The target is a peptidase from Streptomyces.

Target sequence: MSVENESSQVQSLSGDAGPTFPTAPGYRVNVRSGPGTNYPIIDSIPAGGYVTIRCQCSGTTVSGPYGTTDLWDCVGNGRFVSDAYVHTGSDGYVAPHCG

Starting minibinder sequence: GSKKKSERRRKRRLKRYARRFMRRFRRRVRRLRRLMKLSKKEINDLENFYKQFEDIVKQASGPGKAEYYESDFENAAKASEIFFKRLEKRAKSQ

Predicted structure:
């Protein structure tokens, strides 16, 4: 089964950029090397920032401004943020599962 | 060097502040439990906040930048305050 629109198919395959969401206002959000608070913090996103979510997976539980969740957002190669700090407008997955 | 001393002083200050904050956090939870019935989920969320504070204090002794641990703590503390205010508002409106 092939998709006839090659431009549309190329746009689907351009999942190099996932959906983009703001981080919680007023929070400097830590970026970790894996999906959990047991992974080292490798960077931070200044307040008023945005993330592009490539995929999402479960990890350690975090309580944050958007609730308590074990969902983590992959925002780059080896770059993860807790979904508890990301305003997706949804309680569920908004991007593919990692892996 | 003097930069390493500053980093260690920031981490010590953070840990001292965090431990004091954690004692106040527990007292606030005990007060709420006397004033209202908390759901299982609410109790679990409060316990998870406390665990987050504990983990930050433990990790702050490690090699990472003080600012990262300060940010972790401030984020958790800020989020917990919003959570407490929501609960306290409900207690008053009963």
């Amino acid at each position: 089964m092939s998709v006839e629109n090659e431009s549309s198919q190329v746009q689907s395959l351009s999942g190099d950029a996932g959906p983009t969401f703001p981080t919680a206002p007023g929070y400097r959000v830590n970026v970790r090397s894996g999906p959990g608070t047991n992974y080292p913090i490798i960077d931070s996103i200044p307040a008023g920032g945005y993330v592009t979510i490539r995929c999402q997976c479960s990890g350690t539980t975090v309580s944050g401004p958007y609730g308590t969740t074990d969902l983590w957002d992959c925002v780059g190669n080896g770059r993860f943020v807790s979904d508890a700090y990301v305003h997706t407008g949804s309680d569920g997955y908004v991007a593919p599962h990692c892996g | 060097g003097s930069k390493k001393k500053s980093e260690r002083r920031r981490k010590r200050r953070l840990k001292r502040y965090a431990r004091r904050f954690m004692r106040r956090f527990r007292r606030r939870v005990r007060r709420l439990r006397r004033l209202m019935k908390l759901s299982k989920k609410e109790i679990n969320d409060l316990e998870n906040f406390y665990k987050q504070f504990e983990d930050i204090v433990k990790q702050a002794s490690g090699p990472g930048k003080a600012e990262y641990y300060e940010s972790d703590f401030e984020n958790a503390a800020k989020a917990s305050e919003i959570f407490f205010k929501r609960l306290e508002k409900r207690a008053k409106s009963q």

Every structure and every effect described here is computed by a predictive model, not measured.

The first candidate carries Tyr68→Trp, in helix 3 of the binder. The tyrosine lies against the target's Ile41, Ile42 and Asp43, and its backbone hydrogen-bonds to target Asn30. The substitution is predicted to leave binding about as it is, so the starting sequence remains the working design. Tryptophan keeps all these contacts except Asp43, and its larger ring seems to add nothing useful.

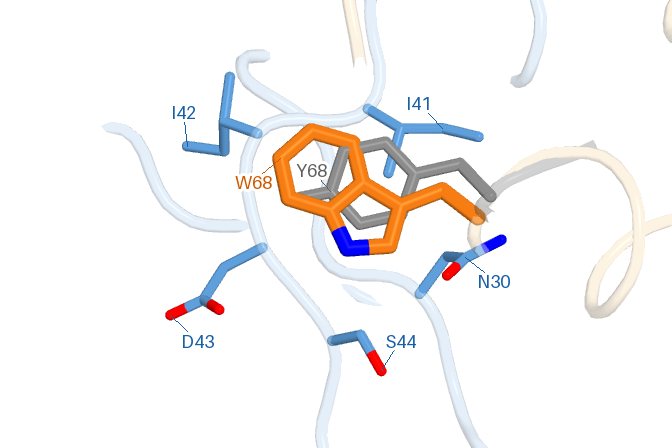
Tyr68→Trp, with the old side chain in gray, the new one in orange, and target Asn30, Ile41, Ile42, Asp43 and Ser44 in blue. Only one of the repeated predictions is pictured each time, with dashes for its possible hydrogen bonds; the discussion ignores those that don't recur across predictions.

Further along helix 3, Ala79→Leu replaces a methyl group resting on Gly64 and Pro65 of a target loop. This binder is predicted to underperform the working design. Leucine also reaches target Tyr27 and Tyr85, but contacts shift elsewhere: some are gained, while binder Ser71 loses its bond to the backbone of target Arg28. The added bulk may nudge the whole binder out of its seat.

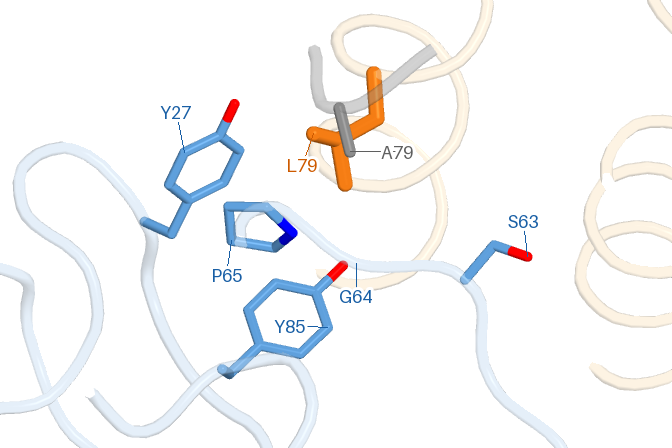
Ala79→Leu among target Tyr27, Gly64, Pro65 and Tyr85.

Asn48→Asp/Lys78→Arg alters both contacting helices. Asn48, in helix 2, hydrogen-bonds to target Ser63, while Lys78, in helix 3, lies on target Tyr27 and bonds to the backbone of the adjacent Gly26. The model suggests much lower affinity and cannot place the binder reliably, so neither substitution can be singled out.

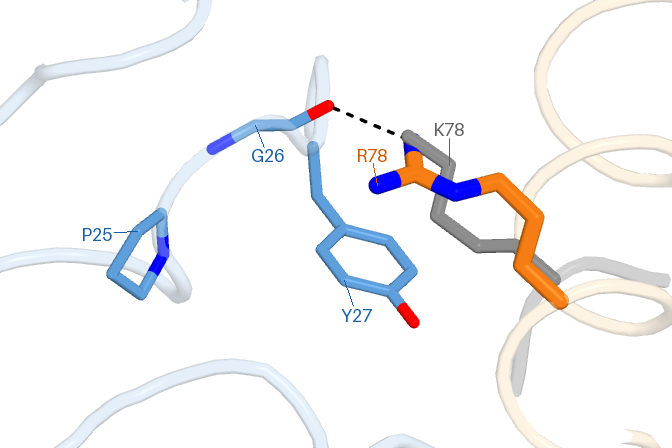
Lys78→Arg beside target Pro25, Gly26 and Tyr27.

In Gln59→Lys/Ala76→Ile, the helix 2 glutamine bonds to the backbone of target Thr37, and the helix 3 alanine only grazes target Tyr85. With this pair, affinity is expected to stay put, and neither is kept. Lysine makes the same backbone bond, presumably because it too is a long hydrogen-bond donor, and isoleucine gains no real purchase on Tyr85.

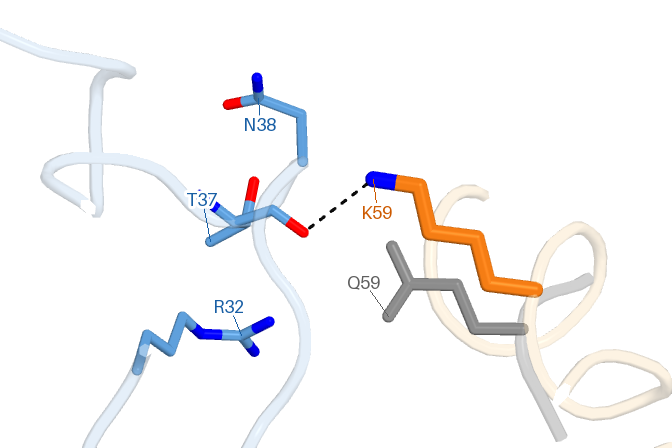
Gln59→Lys with target Arg32, Thr37 and Asn38.

Asn48→Gln/Gln52→Met changes neighbouring turns of helix 2. Asn48 bonds to target Ser63, while Gln52 rests on target Val62 and Ser63 and bonds to the serine's backbone. Together the substitutions weaken predicted binding. The longer Gln48 switches to target Thr61, and Met52 keeps the packing without the hydrogen bond. Losing both polar links to Ser63 is a plausible cause.

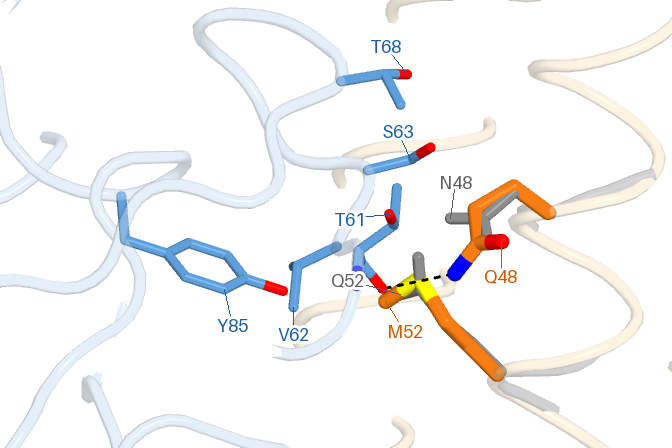
Asn48→Gln and Gln52→Met against target Thr61, Val62 and Ser63.

Lys78→Glu reverses the charge of the residue that meets target Gly26 and Tyr27. In the prediction, this binder falls short of the working design. Glutamate still lies on the ring, but the bond to Gly26 is gone. That probably explains the loss, since a carboxylate has no hydrogen to offer a backbone carbonyl.

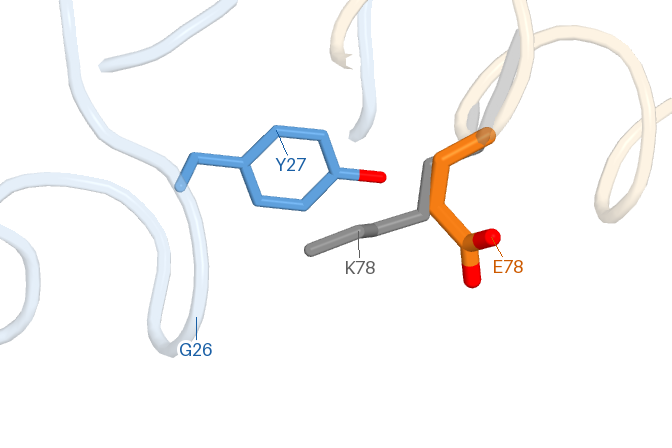
Lys78→Glu beside target Gly26 and Tyr27.

Asn48→Tyr/Gln52→Leu/Gln59→Tyr replaces three amides along helix 2, the first two bonded to target Ser63 and the third to target Thr37. Modelled affinity ends up far lower than before. No dependable binding arrangement emerges, so it is only a guess that aromatic and aliphatic groups cannot stand in for this row of polar contacts.

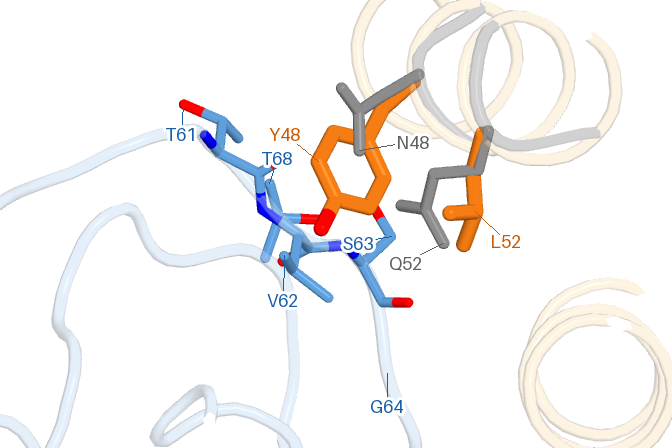
Asn48→Tyr and Gln52→Leu, superimposed on the working design's pose, with target Thr61, Val62, Ser63, Gly64 and Thr68.

The next candidate is Gln52→Leu/Ser71→Asp/Asp72→Ser. Gln52 and Ser71 bond to the target backbone at Ser63 and Arg28 respectively, and Asp72, in helix 3, bonds to target Asn30 and forms a salt bridge with target Arg32. Affinity is expected to drop sharply. The model finds no convincing placement, perhaps because so many polar anchors change at once.

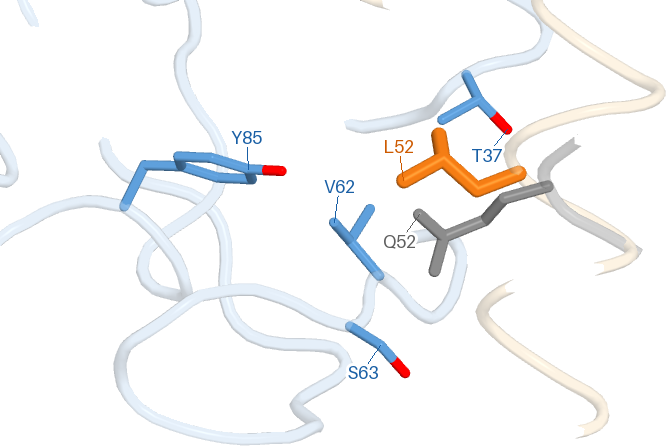
Gln52→Leu with target Thr37, Val62, Ser63 and Tyr85.

Asn75→Leu changes a helix 3 residue that nestles against target Tyr27 and Tyr85 and bonds to the backbone of target Arg28. On its own, it greatly weakens predicted binding and leaves the binder's position uncertain. Leucine is similar in size but has no polar group, so the amide's hydrogen bond is probably a key anchor.

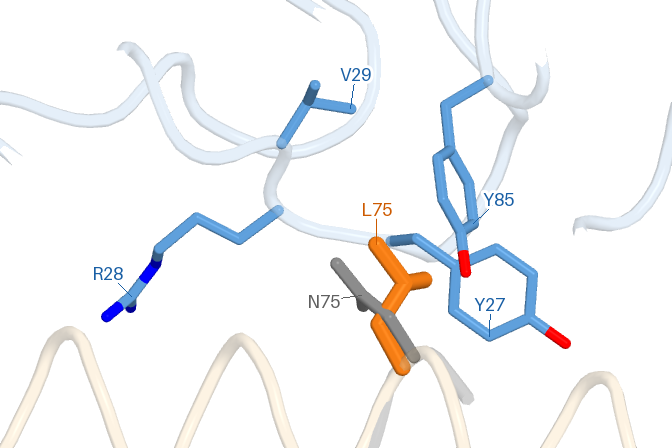
Asn75→Leu among target Tyr27, Arg28, Val29 and Tyr85.

Asn48→Val, again made on the starting sequence, replaces the amide bonded to target Ser63. This binder is predicted to outperform the working design, and takes its place. Valine fits against target Thr61, Val62, Ser63 and Thr68, and the backbone of binder Asp45 now bonds to Ser63. A compact, branched side chain apparently lets helix 2 settle onto this loop while the serine finds another partner.

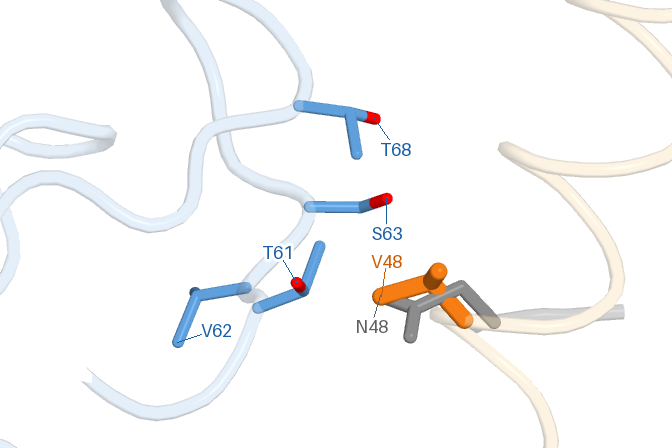
Asn48→Val against target Thr61, Val62, Ser63 and Thr68.

In Asp45→Ala/Ser71→Gln, the helix 2 aspartate bonds to target Thr68 through its side chain, and the serine bonds to the backbone of target Arg28. The model suggests higher affinity than before, and both substitutions are carried forward. Ala45 gives up Thr68 but keeps its backbone bond to target Ser63, while Gln71 lies along Arg28 and bonds to it and to target Asn30. Glutamine's longer reach may help, though removing the aspartate could matter too.

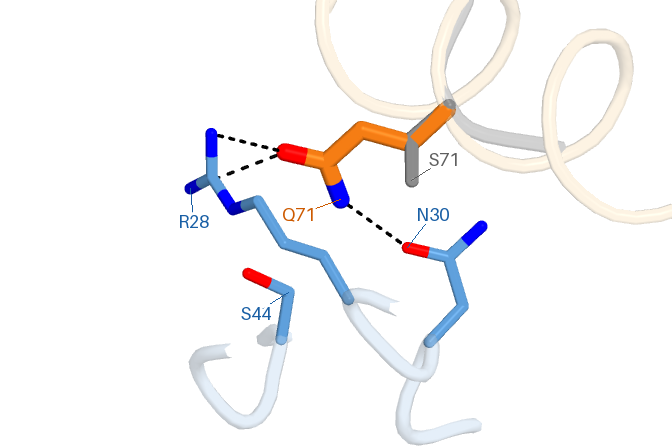
Ser71→Gln with target Arg28, Asn30 and Ser44.

Val48→Asn/Gln71→Asp replaces the valine seated on the target's Ser63 loop and the glutamine spanning target Arg28 and Asn30. Affinity is expected to decrease. Asn48 bonds to target Thr61 and Ser63, and Asp71 forms a salt bridge with Arg28 but loses Asn30. These polar contacts apparently do not repay what the pair gives up, consistent with valine's earlier advantage over asparagine.

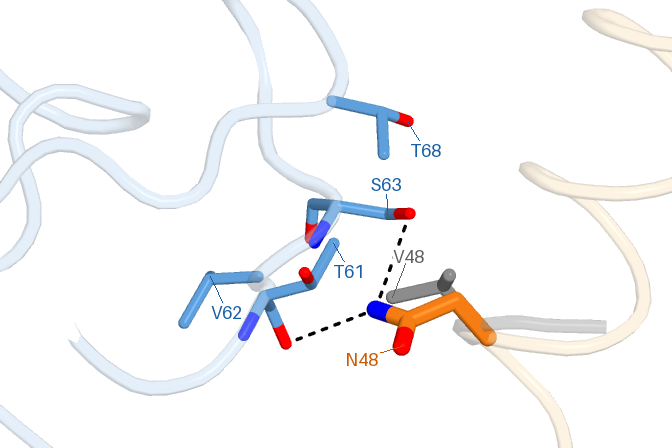
Val48→Asn against target Thr61, Val62, Ser63 and Thr68.

Ile56→Leu/Gly64→Ser/Ala76→Thr spans the binder's helix 2, connecting loop and helix 3. The first two residues make no lasting contact with the target, and Ala76 just brushes its Tyr85. The combination strengthens predicted binding and becomes the working design. Binder Ser64 now bonds to the backbone of target Ile41, while Leu56 and Thr76 touch no more than their predecessors did. The new bond is the visible explanation, but subtler effects on the helices cannot be excluded.

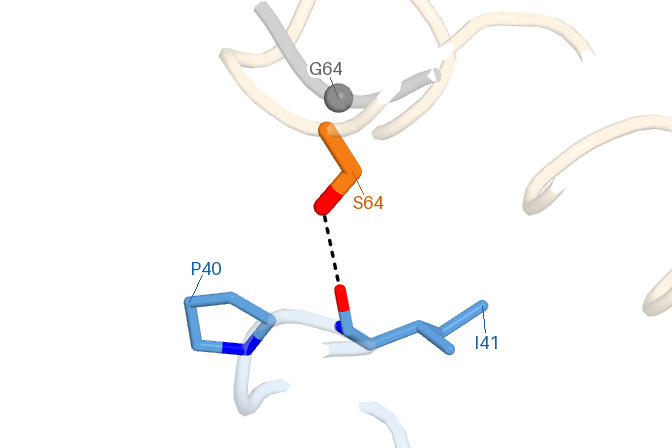
The binder's Gly64→Ser beside target Pro40 and Ile41.

Gln71→Tyr puts a ring in place of the amide bonded to target Arg28 and Asn30. This binder is predicted to perform like the working design, so glutamine stays. Tyrosine rests on target Arg28 and Ser44, and binder Ser64 gains packing against target Ile41, which may offset the lost hydrogen bonds.

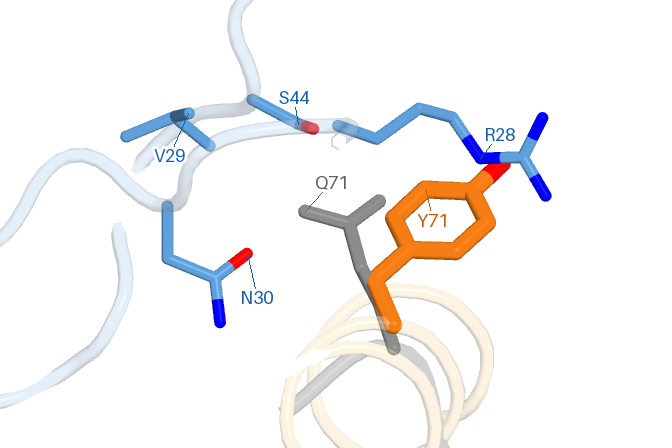
Gln71→Tyr with target Arg28, Val29, Asn30 and Ser44.

Val48→Thr swaps a methyl for a hydroxyl where the binder meets target Thr61, Val62, Ser63 and Thr68. The model leaves affinity about where it was, and valine is retained. Threonine touches the same residues, suggesting that a small β-branched shape matters more here than strict hydrophobicity.

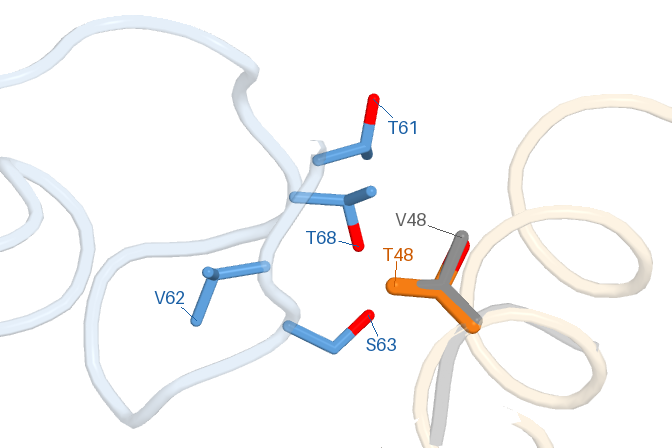
Val48→Thr against target Thr61, Val62, Ser63 and Thr68.

Ile82→Glu puts a charge on helix 3 where the isoleucine skims target Tyr27. Affinity is expected to hold steady, and the working design is unchanged. Glutamate makes no persistent contact, so this position probably lies outside the useful interface.

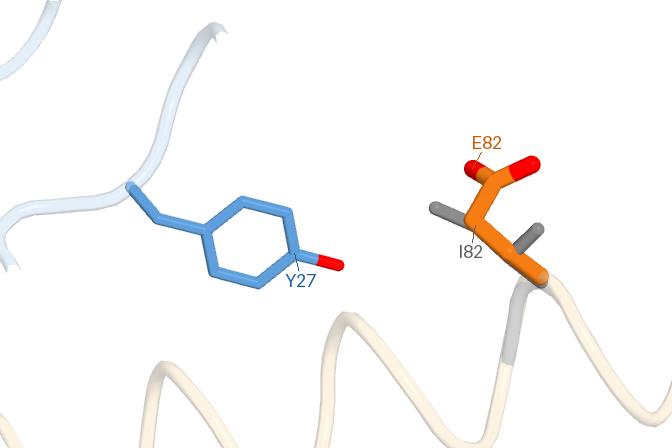
Ile82→Glu with target Tyr27.

In Asn44→Pro/Ser64→Asp/Gln71→Leu, the helix 2 asparagine lightly touches target Thr68, the serine bonds to target Ile41, and the glutamine bonds to target Arg28 and Asn30. The set weakens predicted binding. Pro44 has no stable contact, Asp64 only grazes target Pro40 and Ile41, and Leu71 offers packing alone. The lost hydrogen bonds may be responsible, as may proline's tendency to disturb a helix.

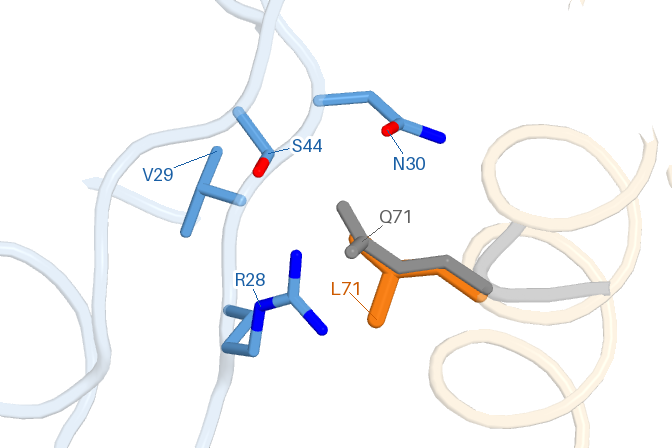
Gln71→Leu with target Arg28, Val29, Asn30 and Ser44.

Ser64→Phe/Gln71→Arg/Asn75→His replaces three residues bonded to the target backbone, the first at Ile41 and the others at Arg28. This binder is predicted to fall far below the working design. Phe64 rests on target Pro40 without a hydrogen bond, Arg71 disengages, and binder Tyr68 slips off target Ile42 and Asp43. His75 keeps the asparagine's contacts and adds others, so its own contacts do not explain the drop. Repulsion between Arg71 and target Arg28, or a shift forced by the larger side chains, could contribute.

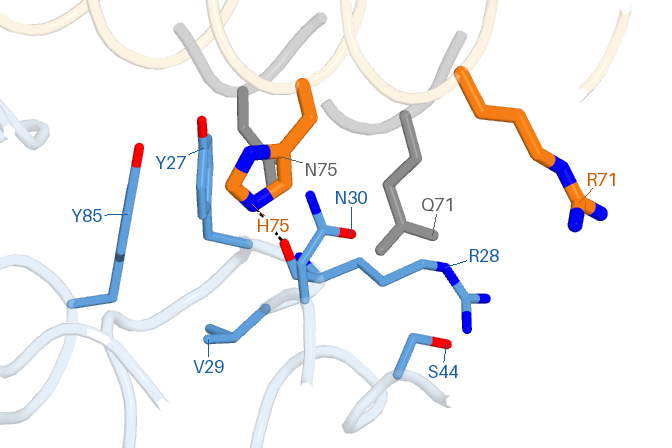
Asn75→His and Gln71→Arg among target Tyr27, Arg28, Asn30 and Tyr85.

The best design overall carries Asp45→Ala/Asn48→Val/Ile56→Leu/Gly64→Ser/Ser71→Gln/Ala76→Thr. Its predicted binding is far better than that of the start, and its interface is modelled with confidence.

Final sequence: GSKKKSERRRKRRLKRYARRFMRRFRRRVRRLRRLMKLSKKEINALEVFYKQFEDLVKQASGPSKAEYYEQDFENTAKASEIFFKRLEKRAKSQ

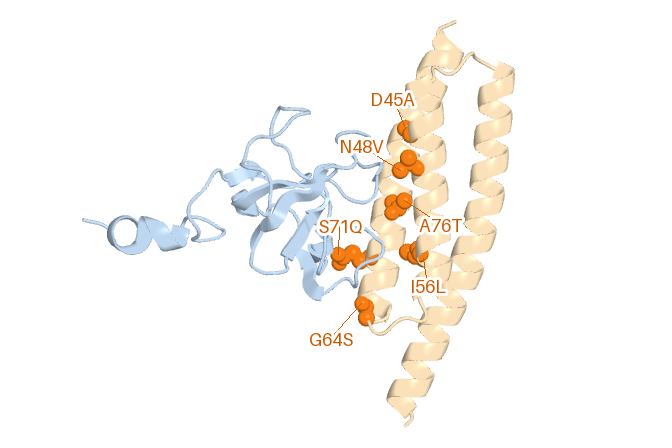
The final complex, with the target in pale blue, the binder in pale orange, and side chains that differ from the start as orange spheres.

The predictions favor a binder that offers hydrogen bonds to the target's exposed backbone. On helix 3, the clearest cases are Asn75, bonded to target Arg28, and Lys78, bonded to target Gly26. Around them, the binder does well with an aromatic ring at 68, glutamine or tyrosine at 71, and a small residue at 79. Asp72 pairs with target Arg32 and Glu67 with target Arg28, though neither is tested alone.

On helix 2, the predictions favor valine or threonine at 48, against the target's Ser63 loop, and a donor such as glutamine or lysine at 59. Gln52, Ala45 and the binder's loop residue Ser64 also look worth keeping, although the evidence for these, as for 59, comes from combined substitutions. The choices to avoid are leucine at 75 or 79, glutamate at 78, and stripping out several polar anchors at once.